The site on this target, a WXG100 family type VII secretion protein from Streptosporangium, is a long, largely nonpolar surface formed mostly by helices, with charged side chains scattered along it. The chemical problem is to cover that surface with side chains of suitable size and shape without burying a charge that has no partner. The binder is an 84-residue miniprotein that approaches it with two helices.

Target sequence: MVIYDGYEVDPQALRQRATAFTAAGTTLEDAKGRLKAALAAGGSPWGDDQYGKRFEKGYEPLMQAILQKLDESVEALHEIKRGLDVMATRYEEADRQSTVRP

Starting binder: GLIEEFEKEAKKFSDEMKDLVEEKGDDFEDQVEIIEKFKNKKYRKKPVKYFKELLLLVIAVLLLNPKNEKKAEKYKKMIKRIEN

All structures and binding effects here are computational estimates that only experiments could confirm. Each step makes several swaps in the binder and is compared with the parent, the best design so far.

## Step 1: positions 6, 50 and 51

Changing phenylalanine 6 to glutamine, tyrosine 50 to tryptophan and phenylalanine 51 to threonine gives a large predicted loss. In the parent, Phe6 on the first helix lies against target Ala18 and Ile80. On the second helix, Tyr50 meets target Ala31, Trp46 and Tyr59, and Phe51 meets target Phe55 and Tyr59. The variant cannot be placed reliably, so its contacts are unknown. Replacing two nonpolar rings with polar groups may contribute. The starting design remains the parent.

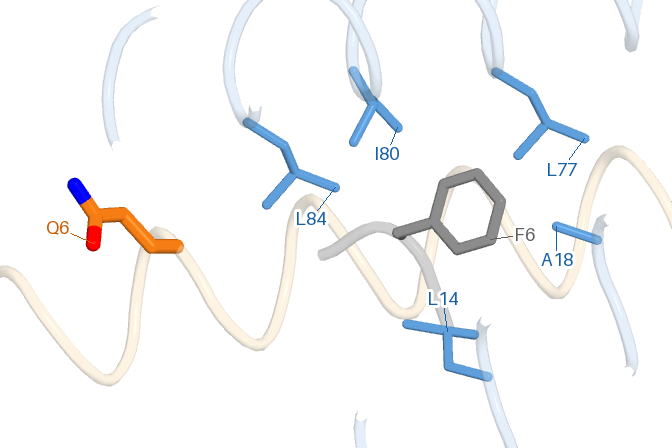
Phenylalanine 6 to glutamine, laid onto the parent's pose near target Ala18 and Ile80, with the old side chain gray, the new one orange and target residues blue. Only one of the repeated predictions is pictured each time, with dashes for its possible hydrogen bonds; the description keeps to bonds found in a majority of the models.

## Step 2: positions 6 and 50

With phenylalanine 6 to valine and tyrosine 50 to glycine, the binder is predicted to bind more weakly. Val6 keeps target Ile80 and trades Ala18 for Leu84 and Met87. Gly50 preserves a backbone hydrogen bond to target Tyr59 but has no side chain to pack, probably leaving nonpolar surface uncovered. Neither swap is kept.

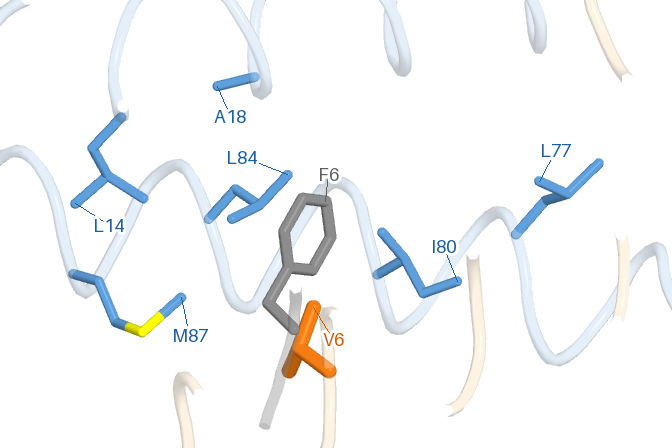
Phenylalanine 6 to valine, with target Ala18, Ile80, Leu84 and Met87.

## Step 3: positions 7, 9 and 64

Predicted affinity decreases with glutamate 7 to serine, glutamate 9 to aspartate and leucine 64 to aspartate. Ser7 gives up both target Leu14 and a salt bridge to target Arg17, while Asp9 still touches target Ile80. Asp64 forms its own salt bridge to Arg17, but loses the leucine's packing against that residue and target Phe21. The new ion pair apparently cannot repay these losses, and the parent stands.

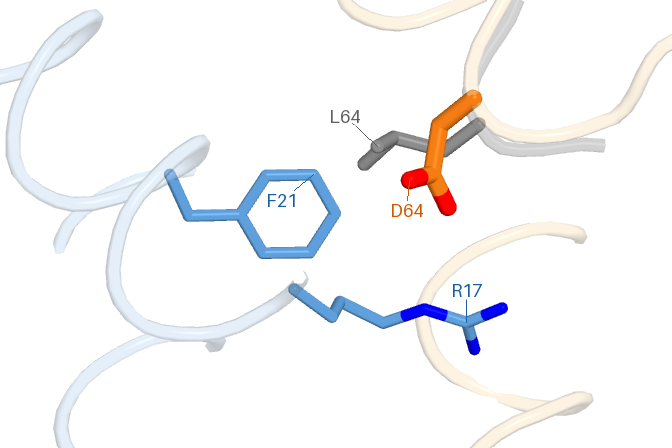
Leucine 64 to aspartate beside target Arg17 and Phe21, with the old binder laid onto the new pose.

## Step 4: positions 1 and 6

Swapping glycine 1 to asparagine and phenylalanine 6 to tyrosine yields a design predicted to bind more tightly. Position 1 makes no lasting contact in either form. Tyr6 retains target Ala18 and Ile80 and adds Leu14, Leu77 and Leu84. This broader coverage is the likelier cause, although the swaps are not tested separately. Both enter the new parent.

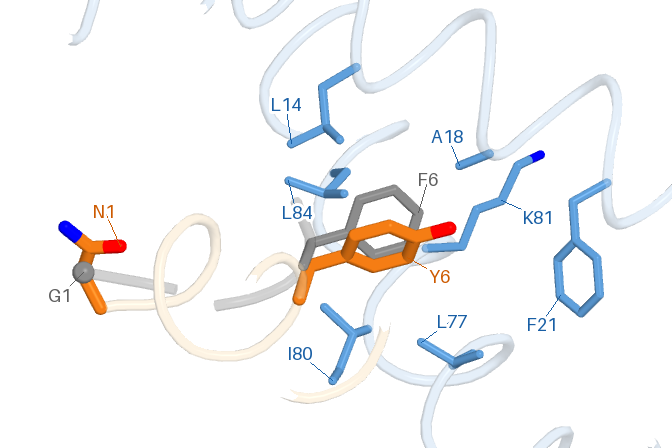
Phenylalanine 6 to tyrosine and glycine 1 to asparagine, with target Leu14, Ala18, Leu77, Ile80 and Leu84.

## Step 5: positions 6 and 7

Tyrosine 6 to methionine and glutamate 7 to glutamine bring a predicted loss. Met6 holds target Leu14, Ile80 and Leu84 but misses Ala18 and Leu77, and Gln7 moves from target Leu14 to Val9. A flexible chain may cover this patch less well than a flat ring. The parent is unchanged.

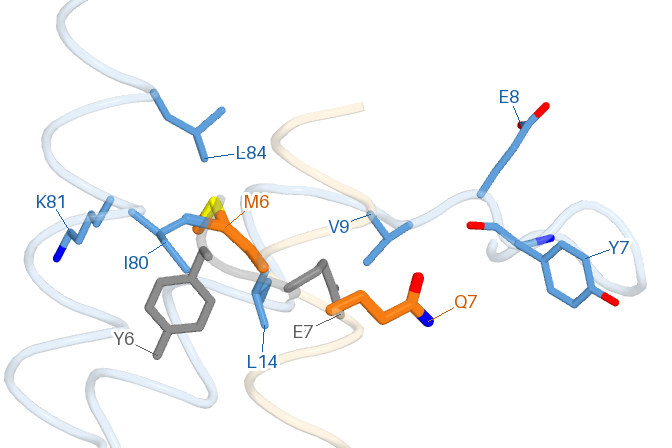
Tyrosine 6 to methionine and glutamate 7 to glutamine, with target Val9, Leu14, Ile80 and Leu84.

## Step 6: positions 46, 47 and 56

The combination of lysine 46 to glutamate, proline 47 to alanine and leucine 56 to glutamate is predicted to bind better. Glu46 still lies on target Pro45, Ala47 keeps target Phe55 but loses Trp46, and position 56 only grazes target Ala24 either way. Binder Tyr50 gains target Pro45. These small changes do not clearly explain the result, though alanine generally suits a helix better than proline. All three swaps carry forward.

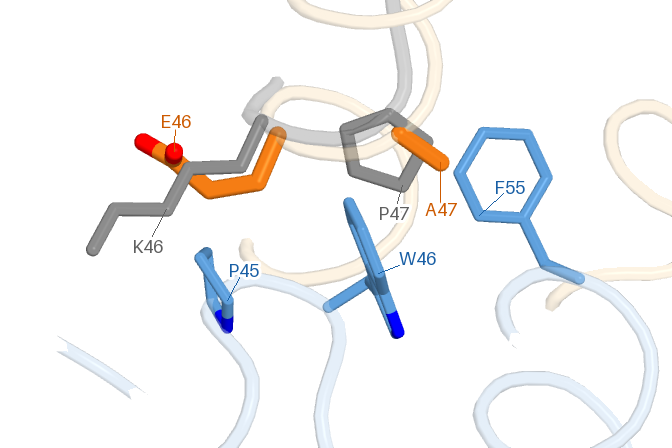
Proline 47 to alanine and lysine 46 to glutamate, with target Pro45, Trp46 and Phe55.

## Step 7: positions 2, 3 and 38

Leucine 2 to asparagine, isoleucine 3 to phenylalanine and phenylalanine 38 to methionine leave predicted affinity about the same. Phe3 spreads over target Tyr4, Val9, Pro11, Met87 and Tyr91. Meanwhile Asn2 loses target Gly83 and Leu84, and Met38, in the loop between the helices, keeps target Tyr51 but loses Trp46, Gly52 and Phe55. Gains and losses may cancel, and the parent stays.

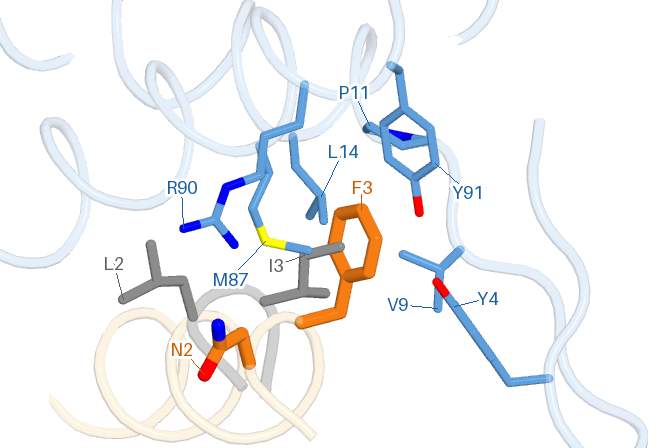
Isoleucine 3 to phenylalanine and leucine 2 to asparagine, with target Tyr4, Val9, Pro11, Met87 and Tyr91.

## Step 8: positions 17, 50 and 57

After methionine 17 to phenylalanine, tyrosine 50 to phenylalanine and leucine 57 to glycine, the design is predicted to bind worse. Phe17 keeps target Ile66 and Lys69, and Phe50 keeps the tyrosine's partners while adding target Arg34. The conspicuous change is at 57, where leucine covers target Phe21, Ala24, Gly25, Leu28 and Ile66 and glycine only brushes Ala24 and Leu28. The resulting gap is a plausible cause. The swaps are dropped.

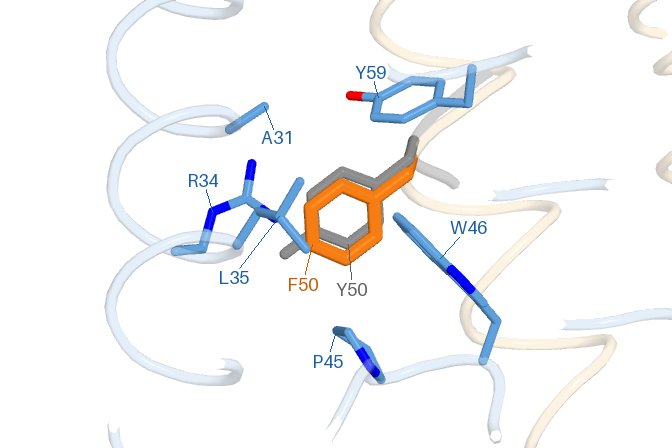
Tyrosine 50 to phenylalanine, with target Ala31, Arg34, Leu35, Pro45, Trp46 and Tyr59.

## Step 9: positions 24 and 43

Lysine 24 to arginine with tyrosine 43 to histidine makes little predicted difference. Arg24 keeps the positive charge and target Leu62, losing Ala65. His43 lies on target Trp46 and Gly47 as the tyrosine does. Similar chemistry seems to serve equally well, and the parent is retained.

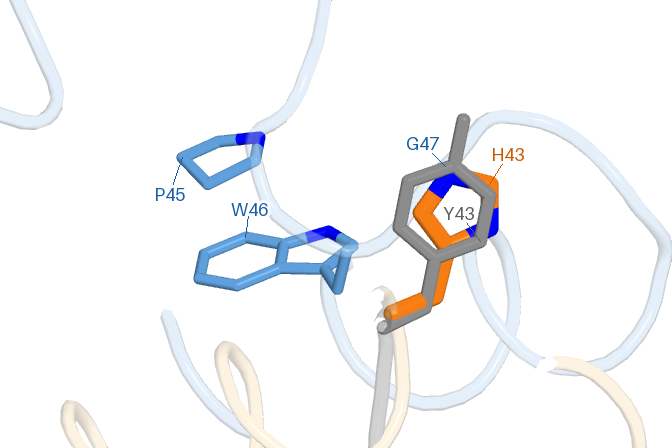
Tyrosine 43 to histidine, with target Pro45, Trp46 and Gly47.

## Step 10: positions 6 and 43

Predicted affinity decreases when the swaps are tyrosine 6 to leucine and tyrosine 43 to serine. Leu6 touches target Ile80 and Gly83, abandoning Leu14, Ala18, Leu77 and Leu84. Ser43 loses target Gly47 but forms a hydrogen bond to the backbone of Trp46. That bond seems insufficient to offset the removal of both rings, and neither swap is adopted.

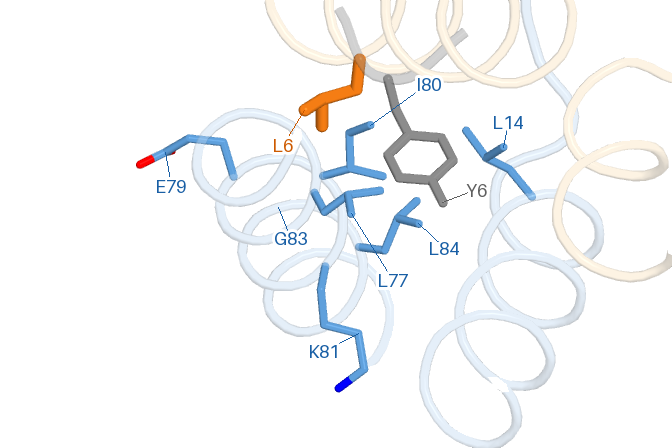
Tyrosine 6 to leucine, with target Leu14, Leu77, Ile80, Gly83 and Leu84.

## Step 11: positions 3 and 51

With isoleucine 3 to threonine and phenylalanine 51 to isoleucine, predicted binding is essentially unchanged. Thr3 loses target Pro11 and only skims Leu14 and Leu84, while Ile51 keeps target Phe55 and adds Tyr59. Position 3 may be undemanding, and an aliphatic side chain appears adequate at 51. The parent stays.

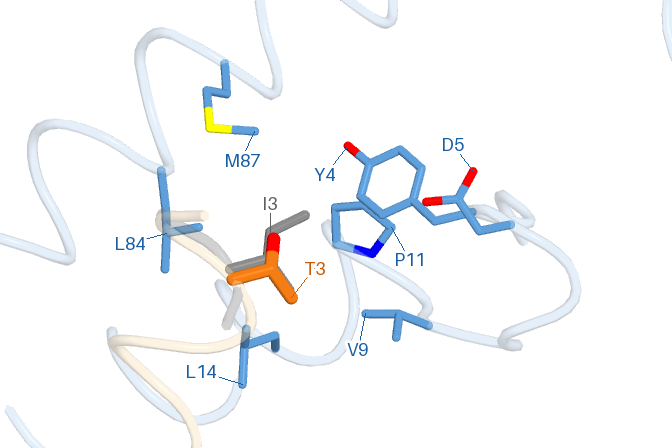
Isoleucine 3 to threonine, with target Pro11, Leu14 and Leu84.

## Step 12: positions 50 and 64

Tyrosine 50 to tryptophan and leucine 64 to phenylalanine produce a design predicted to bind far more weakly. Trp50 trades target Ala31 for Arg34 and makes a backbone hydrogen bond to Tyr59. Phe64 keeps target Phe21 but loses Arg17. Elsewhere, binder Tyr6 loses target Ala18 and Leu77, suggesting that the larger rings disturb how the helices sit. Both swaps are discarded.

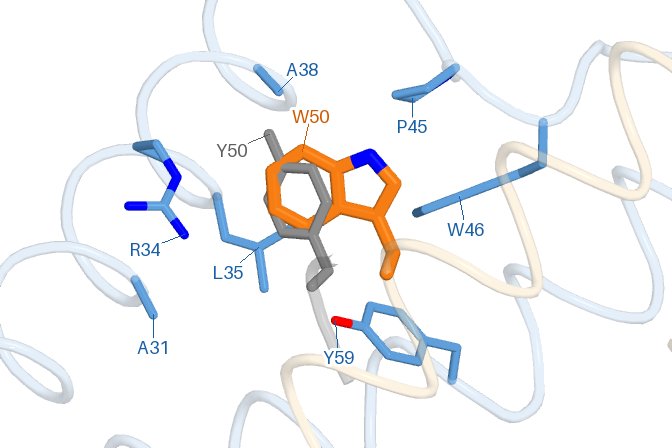
Tyrosine 50 to tryptophan, with target Ala31, Arg34, Leu35, Trp46 and Tyr59.

## Step 13: positions 13 and 61

Phenylalanine 13 to isoleucine and valine 61 to alanine give a predicted gain. Ile13 retains target Phe21 and Ser73 but gives up Lys69, Leu70 and Leu77, and Ala61 still touches Phe21. Binder Ile3 gains target Met87 and binder Leu20 gains target Ala65, though other contacts lapse. The contacts alone do not explain the gain; smaller side chains may let the helices settle around Phe21. This variant becomes the parent.

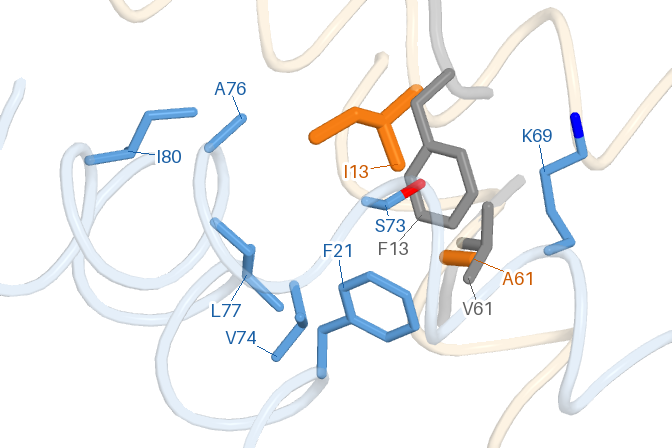
Phenylalanine 13 to isoleucine and valine 61 to alanine, with target Phe21, Lys69, Ser73 and Leu77.

## Step 14: positions 54 and 60

A large predicted loss follows leucine 54 to phenylalanine and alanine 60 to leucine. Phe54 meets the same target residues as leucine: Leu28, Tyr59, Leu62, Met63 and Ile66. Leu60 adds target Ala20 to Phe21. Nearby, binder Tyr50 loses target Leu35 and binder Val58 loses target Ile66. Crowding is a reasonable inference, since keeping the same neighbors need not mean fitting them. The parent stands.

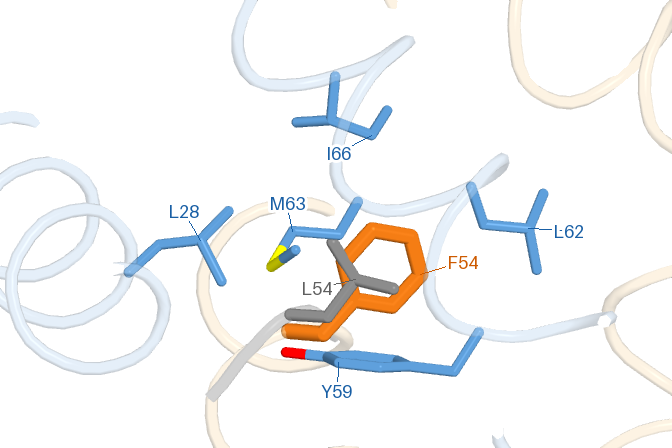
Leucine 54 to phenylalanine, with target Leu28, Tyr59, Leu62, Met63 and Ile66.

## Step 15: positions 57 and 63

With leucine 57 to arginine and leucine 63 to phenylalanine, the binder is predicted to bind much worse. Arg57 forms a hydrogen bond to the backbone of target Ala24 and reaches Thr27, but loses Phe21, Gly25 and Ile66. Position 63 goes from grazing target Arg17 to a backbone hydrogen bond with it. Placing a charge among nonpolar residues probably costs more than these bonds return. Neither swap survives.

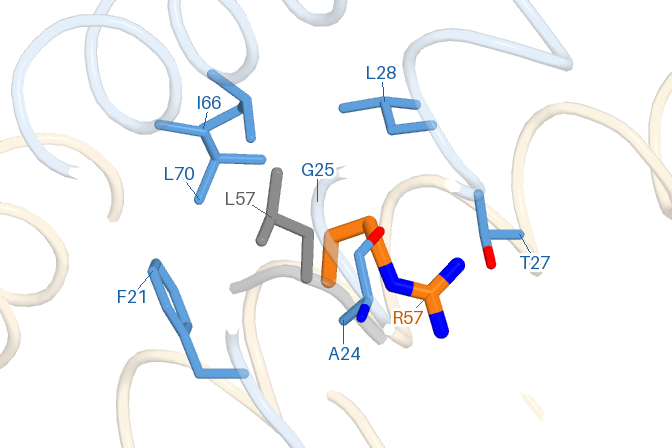
Leucine 57 to arginine, with target Phe21, Ala24, Thr27, Leu28, Ile66 and Leu70.

## Step 16: positions 2, 13 and 43

Leucine 2 to lysine, isoleucine 13 to phenylalanine and tyrosine 43 to serine together decrease predicted affinity. Lys2 lets go of target Met87, and Ser43 again exchanges target Gly47 for a hydrogen bond to the Trp46 backbone. Phe13 recovers target Lys69, Leu70 and Leu77. The result fits a preference for isoleucine at 13, but either companion swap could be responsible. The parent is kept.

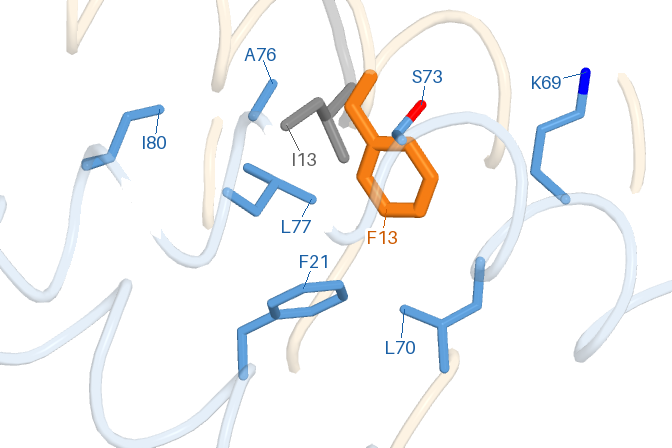
Isoleucine 13 to phenylalanine, with target Phe21, Lys69, Leu70, Ser73 and Leu77.

## Step 17: positions 6, 39 and 57

The variant carrying tyrosine 6 to asparagine, lysine 39 to glutamate and leucine 57 to isoleucine is predicted to bind more weakly. Asn6 holds target Ile80 but loses Gly83 and Leu84. Glu39 still touches target Tyr51 despite the reversed charge, and Ile57, branched nearer the backbone, no longer reaches target Leu70. Thinner nonpolar coverage may explain the loss. The swaps are set aside.

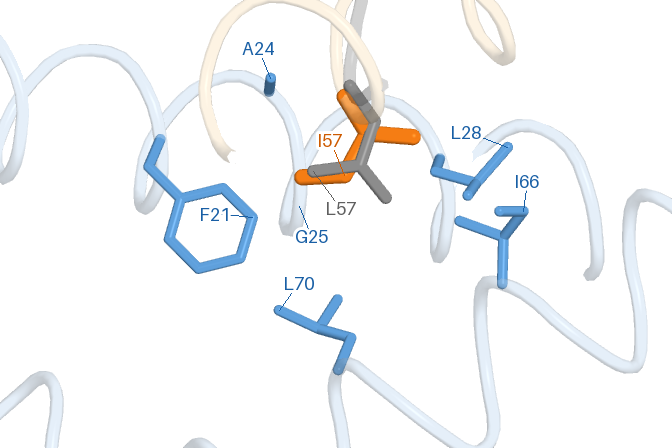
Leucine 57 to isoleucine, with target Phe21, Ala24, Leu28, Ile66 and Leu70.

## Step 18: positions 20, 50 and 56

Leucine 20 to isoleucine, tyrosine 50 to serine and glutamate 56 to alanine amount to a predicted loss. Ile20 trades target Ala65 for Lys69, and position 56 stays marginal. Ser50 keeps target Trp46 and Tyr59, with a backbone hydrogen bond to the latter, but loses Ala31, Leu35 and Pro45. The binder also shifts on the target, perhaps because the ring no longer anchors it. The parent is unchanged.

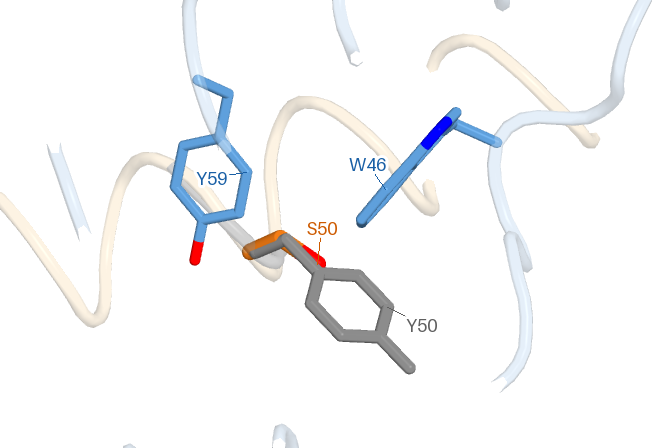
Tyrosine 50 to serine beside target Trp46 and Tyr59, with the old binder laid onto the new pose.

## Step 19: positions 3 and 34

Isoleucine 3 to leucine and isoleucine 34 to tryptophan leave predicted affinity roughly level. Leu3 keeps target Val9 and Pro11 but loses Met87. Trp34, late in the first helix, retains target Arg54 and Phe55 and adds packing on Tyr51 and a hydrogen bond to its backbone. Binder Lys37 loses Tyr51, so the tryptophan may largely replace an existing contact. The parent stays.

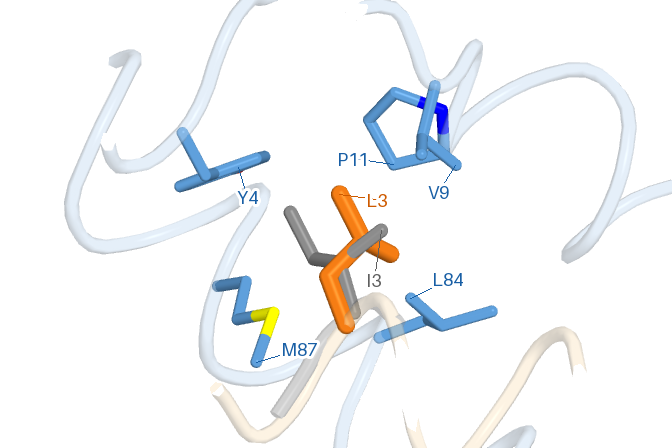
Isoleucine 3 to leucine, with target Val9, Pro11 and Met87.

## What the target wants

The best design is the one from step 13, carrying the swaps of steps 4, 6 and 13. It has a confidently modelled interface and is predicted to bind far better than the starting binder.

Final binder: NLIEEYEKEAKKISDEMKDLVEEKGDDFEDQVEIIEKFKNKKYRKEAVKYFKELLELVIAALLLNPKNEKKAEKYKKMIKRIEN

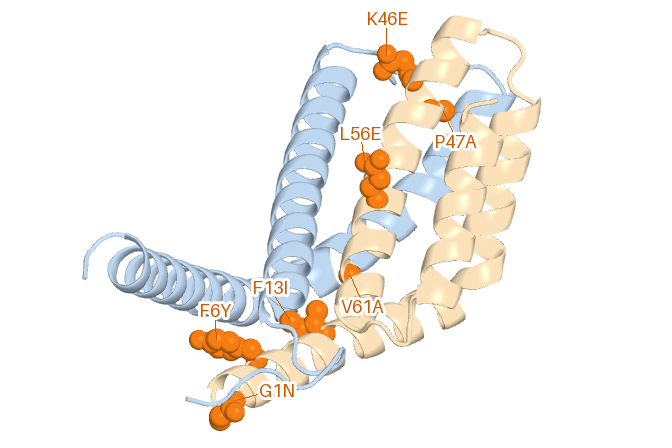
The final complex, with the target pale blue, the binder pale orange and side chains that differ from the start shown as orange spheres.

The predictions favor closely fitted nonpolar side chains, although no swap is tested alone. On the binder's first helix, they favor tyrosine at 6, against target Ile80, Gly83 and Leu84. On the second, they favor tyrosine at 50, between target Ala31, Leu35, Pro45, Trp46 and Tyr59, and leucines at 54 and 57, across target Leu28 and Ile66. Around target Phe21, the favored set is binder Ile13, Ala60, Ala61 and Leu64.

Binder Glu46, Ala47 and Glu56 are favored as a group. Salt bridges join binder Glu16 to target Lys69 and binder Glu53 to target Arg34, but their value is untested. Binder positions 3, 24 and 34 appear tolerant, as do histidine at 43 and isoleucine at 51.

The predictions argue against removing the ring at binder position 6 or 50, tryptophan at 50, added bulk at 54 and 60 together, and a gap or a charge at 57. Here a new hydrogen bond or salt bridge is not expected to make up for lost nonpolar fit.